Client: Which surface of the target does my nanobody cover?

Consultant: On this PadR N-terminal domain-containing transcription regulator from Brevibacterium aurantiacum, it covers a largely hydrophobic helical surface and the adjoining C-terminal tail. The structures and binding effects are all predictions and may be mistaken.

Client: Here are the sequences, numbered sequentially rather than by an antibody scheme.

Target: MAPRRPNEDEEWLDARIESWVETYKKSMLTPAILALIAEHQPAGIATITDALTQRTGWQITERGLYRNVKRLQDSGFIANTDVNAPRTGAKRKELSLTKIGKEFLAGITDNFIELPDK

Starting binder: QVQLQESGGGLVQAGGSLRLSCAASGSISNIHSEGWYRQAPGKQRELVAHSILGLLKKYADSVKGRFTISRDNAKNTVYLQMNSLKPEDTAVYYCNAADLRGFLRGEGYWGQGTQVTVSS

Folding the sequences together gives this model.
């Protein structure tokens, strides 16, 4: 009968680390979404979703991203712009940053922790 | 074992441009944070540019508008585009990169450096 204490401690620690990492990823969605909109604007939500996945490798659905975008719109950081689709003339909504949204992103960016020395 | 290798340094006249590259090897596959630092003789190493997620970018005041940090995830490579170079940009340039776990642990990796010399 072999003790399993070191393996159990390692599994416990890994679970706590992963929980913290998920919290960090969720908190980073705000600045990441704003930065992607700034880079791609005017852009549809599908474009931003694809860009987020490509840049981070993070798993987020288009519906999940939409909820975050809506929250940022309700706070006044993101605007919808109606544009006409070139082929159909149908209106589509494309995202851009407001003036305060640009300031918010800049403020978050300016206060980031510096990169590690080692 | 992960290594970062800088390239693209050299001698250039004032007003010229250089593009530094930093190729990551080993197990870094999802760079979370990256940066460029420089050190001139007799001076402390200073931050030039850094980026989180390749998206949240910060620059030293002395290089804003002239330098651009970027990356290509498919090539696992970080870049520093340096335009309008000045003699005071002369230094050894070092790249730094980490995945998310390394970033959170303070365990980022450093390159060996590449010399940039800007003549008047």

Consultant: The binder's CDR2 lies against target Pro31, Ala32, Leu36, Trp58 and Phe112, while CDR3 reaches target Trp20, Tyr24 and Leu115. Each step is compared with the working design, the best so far.

Client: Is predicted binding gained or reduced with I52L, L56K and L100P together?

Consultant: Reduced. Ile52 and Leu56 in CDR2 touch target Phe112, Leu56 also meets target Pro31, and Leu100 in CDR3 rests on target Tyr24 and Lys25. The variant has no reliable pose. Burying a charge or kinking CDR3 could hurt, but the edits can't be separated.

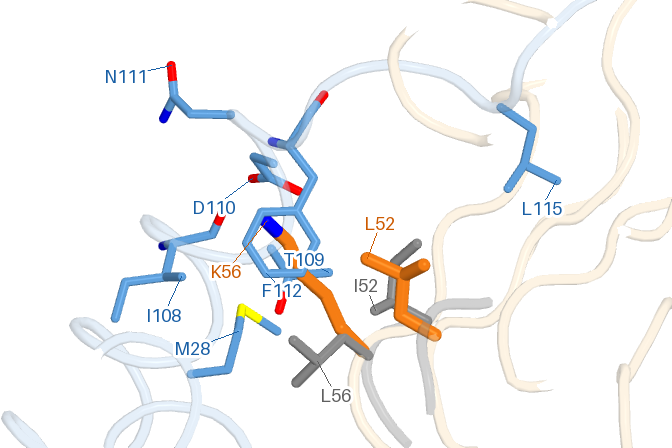
L56K and I52L overlaid on the earlier pose near target Met28 and Phe112, with old side chains gray, new ones orange and target residues blue. Each close-up shows one of several predicted models, with close polar atoms joined by dashes; a bond that most other predictions lack is treated as absent in the text.

Client: Does N96D weaken the modelled interaction?

Consultant: No, it is essentially unaffected. Asn96, at the base of CDR3, only grazes target Leu115, and aspartate makes no lasting contact. Other contacts with the target's tail rearrange without net benefit.

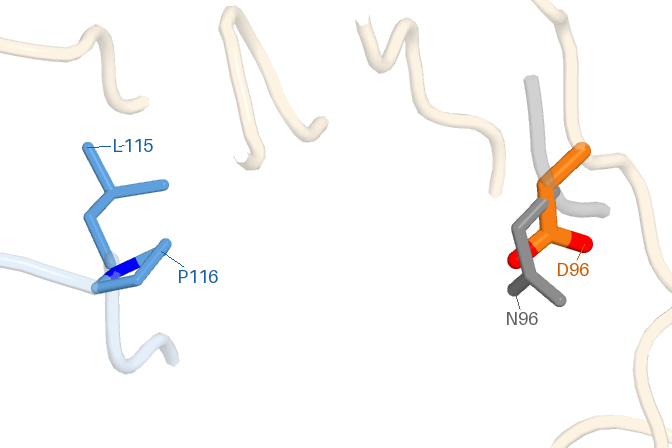
N96D beside target Leu115 and Pro116.

Client: Should I prioritize S51Y?

Consultant: No, predicted binding falls. Ser51 in CDR2 has no steady partner on the target, and tyrosine leaves the pose uncertain. Perhaps the large ring distorts the loop.

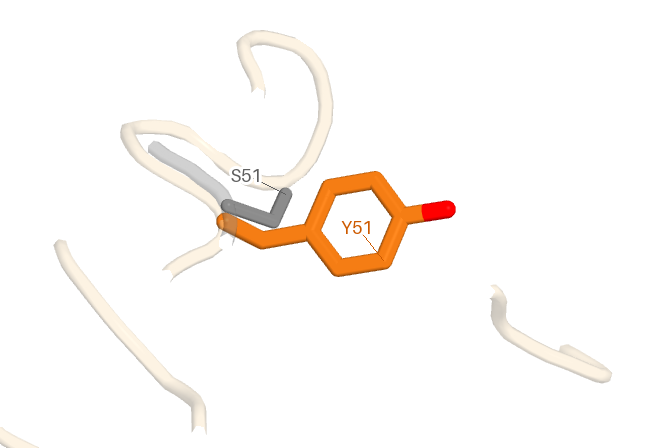
S51Y, with no target residue near enough to draw.

Client: True or false: L104N would boost predicted affinity.

Consultant: False; it stays level. Leucine and asparagine both lie against target Trp20, so this CDR3 site apparently tolerates a polar side chain.

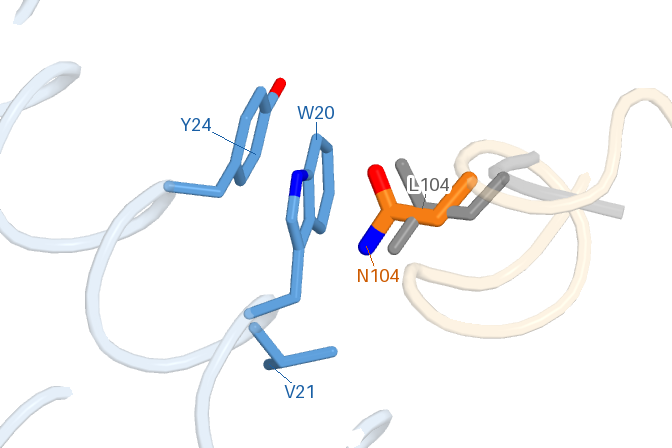
L104N with target Trp20, Val21 and Tyr24.

Client: Is the S51G variant predicted to be stronger than the working design, or weaker?

Consultant: Neither; it is equivalent. Like serine, glycine stays clear of the target, though a few contacts elsewhere lapse. Taken with tyrosine, this suggests position 51 needs to stay small.

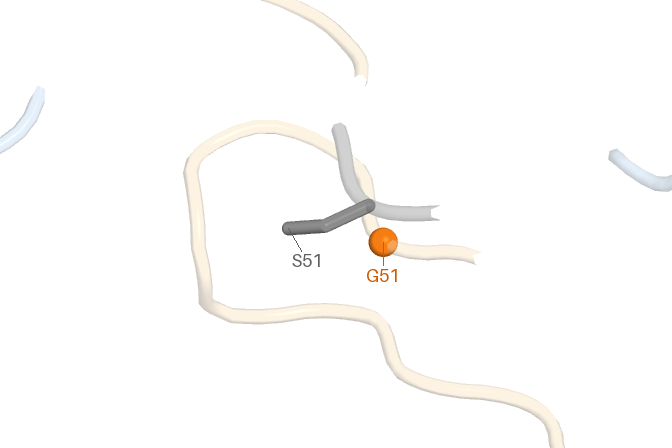
S51G, with no target residue within drawing range.

Client: Does S33G gain or lose predicted binding?

Consultant: Neither. Serine and glycine at this CDR1 position both just brush target Leu115. The salt bridge from binder Arg45 to target Asp117 disappears at no evident cost.

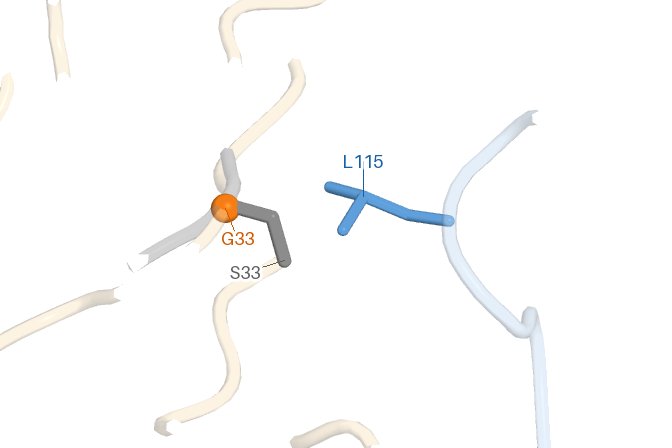
S33G next to target Leu115.

Client: Would I52V loosen the predicted interaction?

Consultant: No, it holds about steady. Valine is one carbon smaller but still covers target Phe112, which probably suffices.

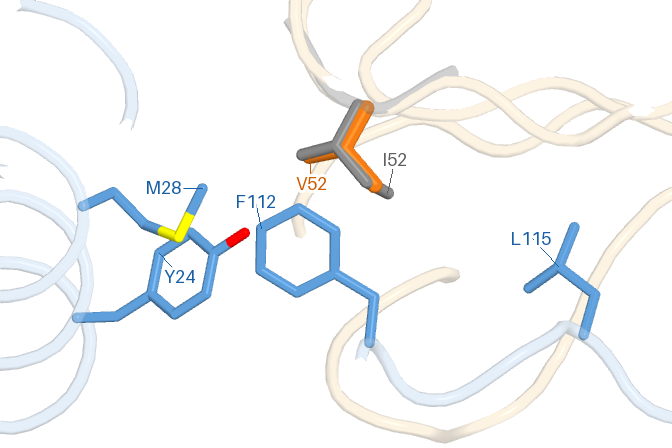
I52V among target Tyr24, Met28, Phe112 and Leu115.

Client: Does L53N deserve priority?

Consultant: No, binding is expected to drop. Leu53 in CDR2 nestles against target Thr56 and Trp58, whereas asparagine gives no dependable pose. A polar amide is probably a poor substitute for leucine against that tryptophan ring.

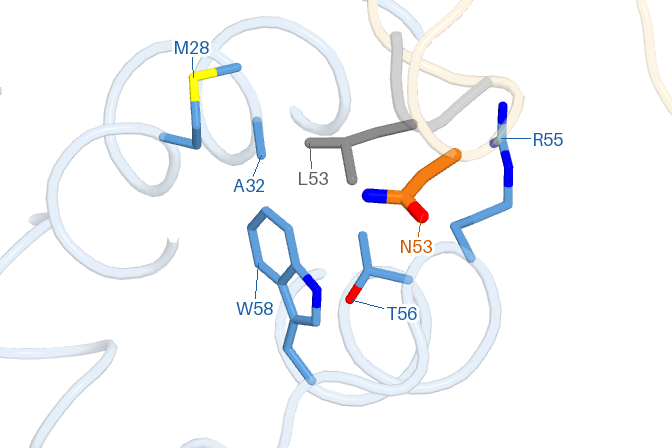
L53N near target Met28, Thr56 and Trp58.

Client: True or false: L104F raises computed affinity.

Consultant: False; it stays about the same. The ring keeps target Trp20 and adds target Tyr24, but binder Phe103 lets go of target Leu115. Neither polarity nor bulk seems to matter much at 104.

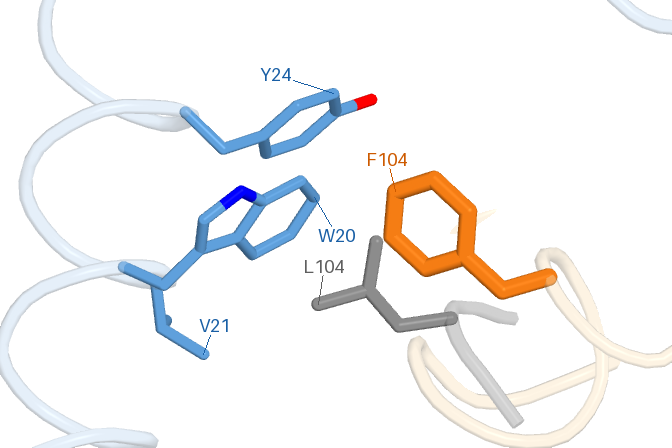
L104F with target Trp20, Val21 and Tyr24.

Client: Do L53R, R101K and L104V together make a stronger or weaker binder in the predictions?

Consultant: A weaker one. Leu53 lies on target Trp58, Arg101 in CDR3 skims target Ile17, and Leu104 meets target Trp20; the variant can't be placed with confidence. Losing Leu53 is a plausible cause, given the asparagine result, but this step doesn't isolate it.

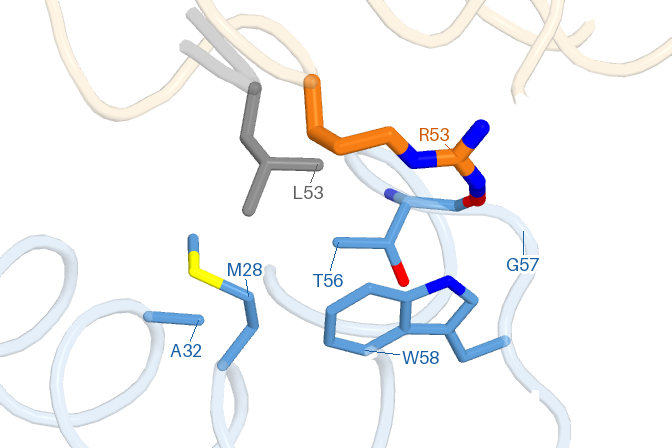
L53R near target Met28, Thr56 and Trp58.

Client: Is modelled binding gained or reduced with R101A?

Consultant: Neither; it's unchanged. Alanine gives up the faint touch on target Ile17, so the arginine seems dispensable.

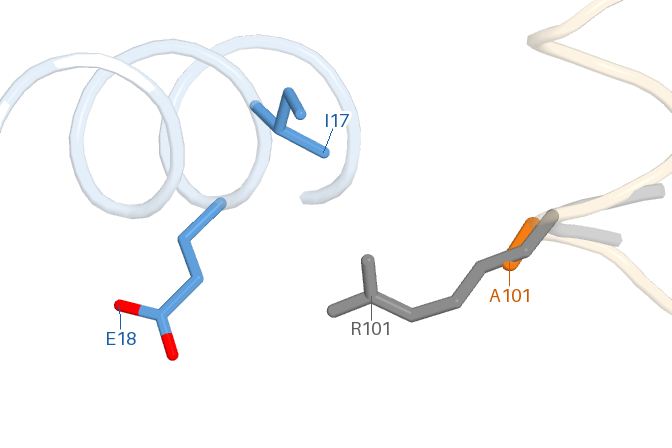
R101A beside target Ile17 and Glu18.

Client: Does R101L weaken the predicted interaction?

Consultant: Yes, it does, and no clear pose emerges. Since alanine is tolerated, losing arginine's charge or its brush with target Ile17 can't account for this. The contacts leave it unexplained.

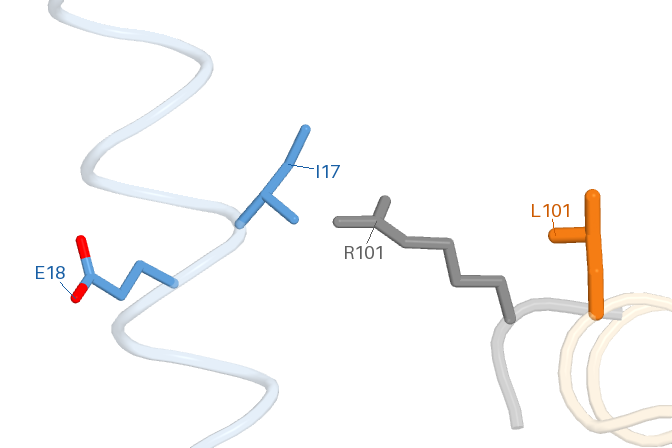
R101L beside target Ile17 and Glu18.

Client: Should R105F be a priority?

Consultant: Yes, predicted binding rises, and it enters the working design. Arg105 in CDR3 has no lasting target contact, and phenylalanine only grazes target Ile17. Elsewhere, binder Tyr37 gains a hydrogen bond to the backbone of target Leu115, and binder Lys58 pairs with target Glu114. The benefit may be indirect, since that pairing also appears with the neutral I52V and R101A.

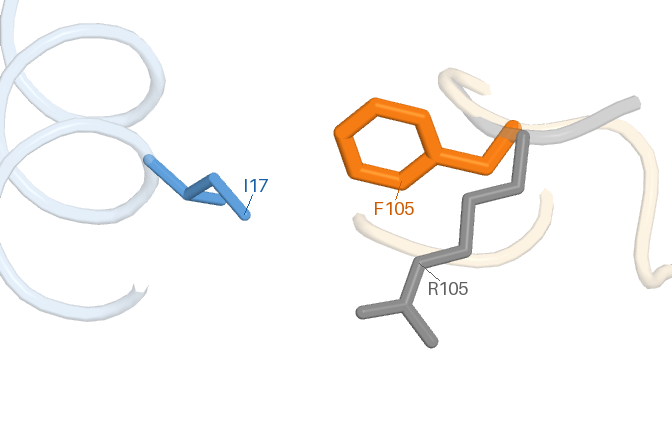
R105F near target Ile17.

Client: True or false: F103Y would lift predicted affinity.

Consultant: True, it goes up, and the edit is kept. Phe103 in CDR3 leans on target Leu115. Tyrosine retains that contact, adds target Tyr24 and Ile113, and hydrogen-bonds to the backbone of Ile113. The added hydroxyl likely anchors the ring to an exposed stretch of the tail's main chain.

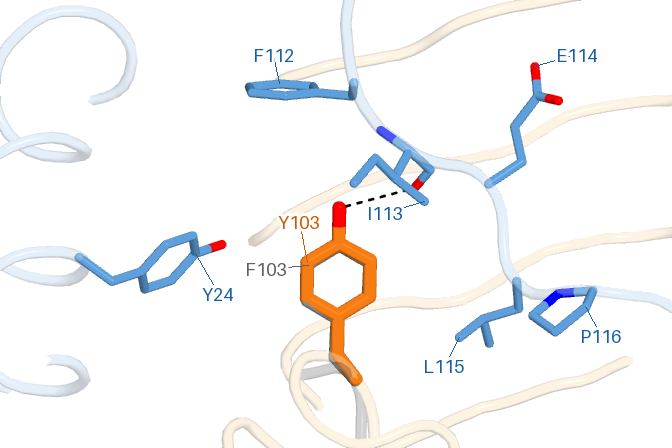
F103Y among target Tyr24, Ile113 and Leu115.

Client: Which describes G106K in the predictions, stronger or weaker?

Consultant: Much weaker. Gly106 in CDR3 makes no steady target contact, and lysine leaves no trustworthy pose. The loop may need glycine's flexibility or small size in this arrangement.

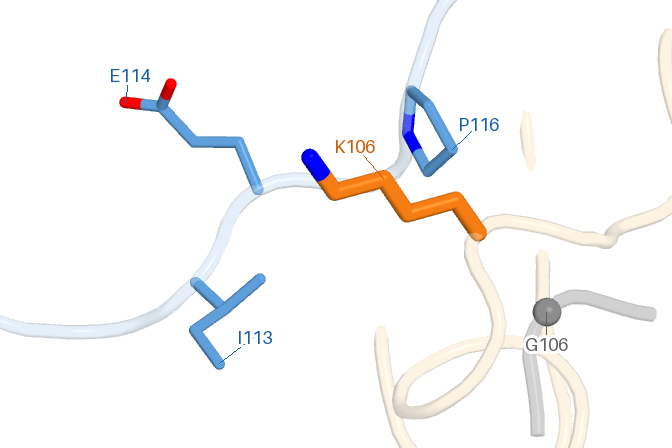
G106K overlaid on the earlier pose near target Ile113, Glu114 and Pro116.

Client: Is predicted binding gained or reduced with L55I, L56F and G106K together?

Consultant: Gained, and all three join the working design. In CDR2, Ile55 keeps target Ala32 and Leu36, trading target Ala35 for Arg55 and Thr56. Leu56 meets only target Pro31 and Phe112, while Phe56 also reaches target Met28, Ala32, Ala35 and Thr109, apparently filling a hydrophobic hollow.

The pose shifts, and Lys106 now rests on target Ile113. Because G106K alone is so unfavorable, the CDR2 pair probably changes the setting enough to accommodate it. No single edit can take the credit.

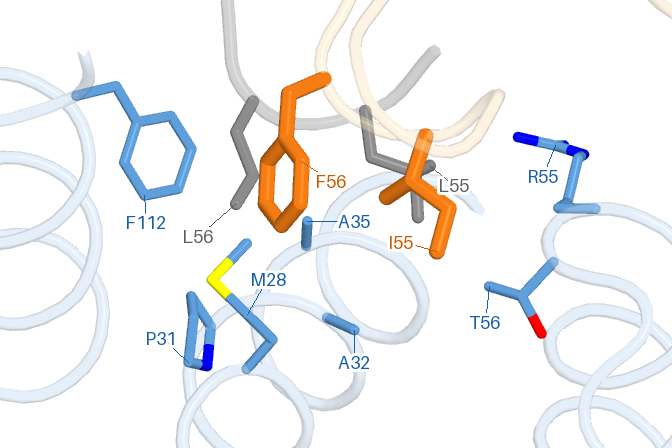
L56F and L55I with target Met28, Pro31, Ala32, Ala35, Arg55 and Phe112.

Client: Does F56W weaken the computed interaction?

Consultant: Yes, sharply. Phenylalanine sits enclosed between target Met28, Pro31, Ala35 and Phe112, and tryptophan yields no convincing pose. Its double ring is probably too large for the space.

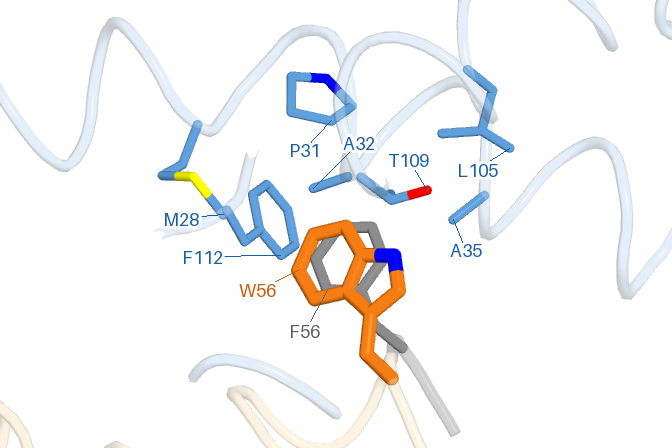
F56W among target Met28, Pro31, Ala35, Leu105 and Phe112.

Client: Should I prioritize S33T?

Consultant: Yes, predicted binding improves, so it is carried forward. By now Ser33 sits against target Leu115, and threonine does too. Its extra methyl may make the fit snugger, though the contacts show no new partner.

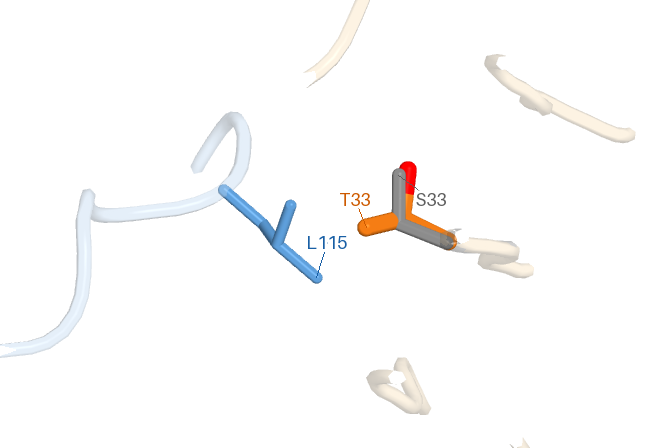
S33T against target Leu115.

Client: Which design comes out best overall?

Consultant: The one carrying S33T, L55I, L56F, F103Y, R105F and G106K. It is predicted to bind far better than the start, with a confidently modelled interface.

Final binder: QVQLQESGGGLVQAGGSLRLSCAASGSISNIHTEGWYRQAPGKQRELVAHSILGIFKKYADSVKGRFTISRDNAKNTVYLQMNSLKPEDTAVYYCNAADLRGYLFKEGYWGQGTQVTVSS

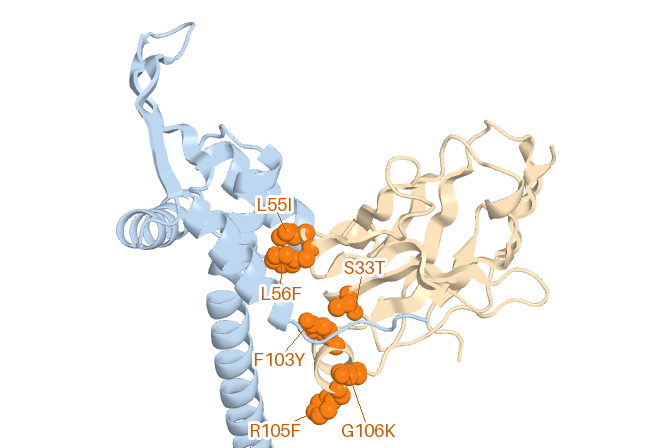
The final complex, target pale blue and binder pale orange, with side chains that differ from the start as orange spheres.

Client: So what does this target want from a binder?

Consultant: The predictions favor a hydrophobic CDR2: leucine at 53 against target Trp58, isoleucine or valine at 52 on target Phe112, and Ile55 with Phe56 over the helix bearing target Pro31 and Ala32. Along the target's tail, they favor Thr33 on target Leu115 and Tyr103 bonded to the backbone of target Ile113. Phenylalanine is preferred to arginine at 105, while 104 is forgiving.

They disfavor polar replacements at 53, tyrosine at 51, tryptophan at 56, leucine at 101, and lysine at 106 without the accompanying CDR2 edits. The pattern suggests closely fitted hydrophobic side chains, supported by hydrogen bonds to the target's backbone.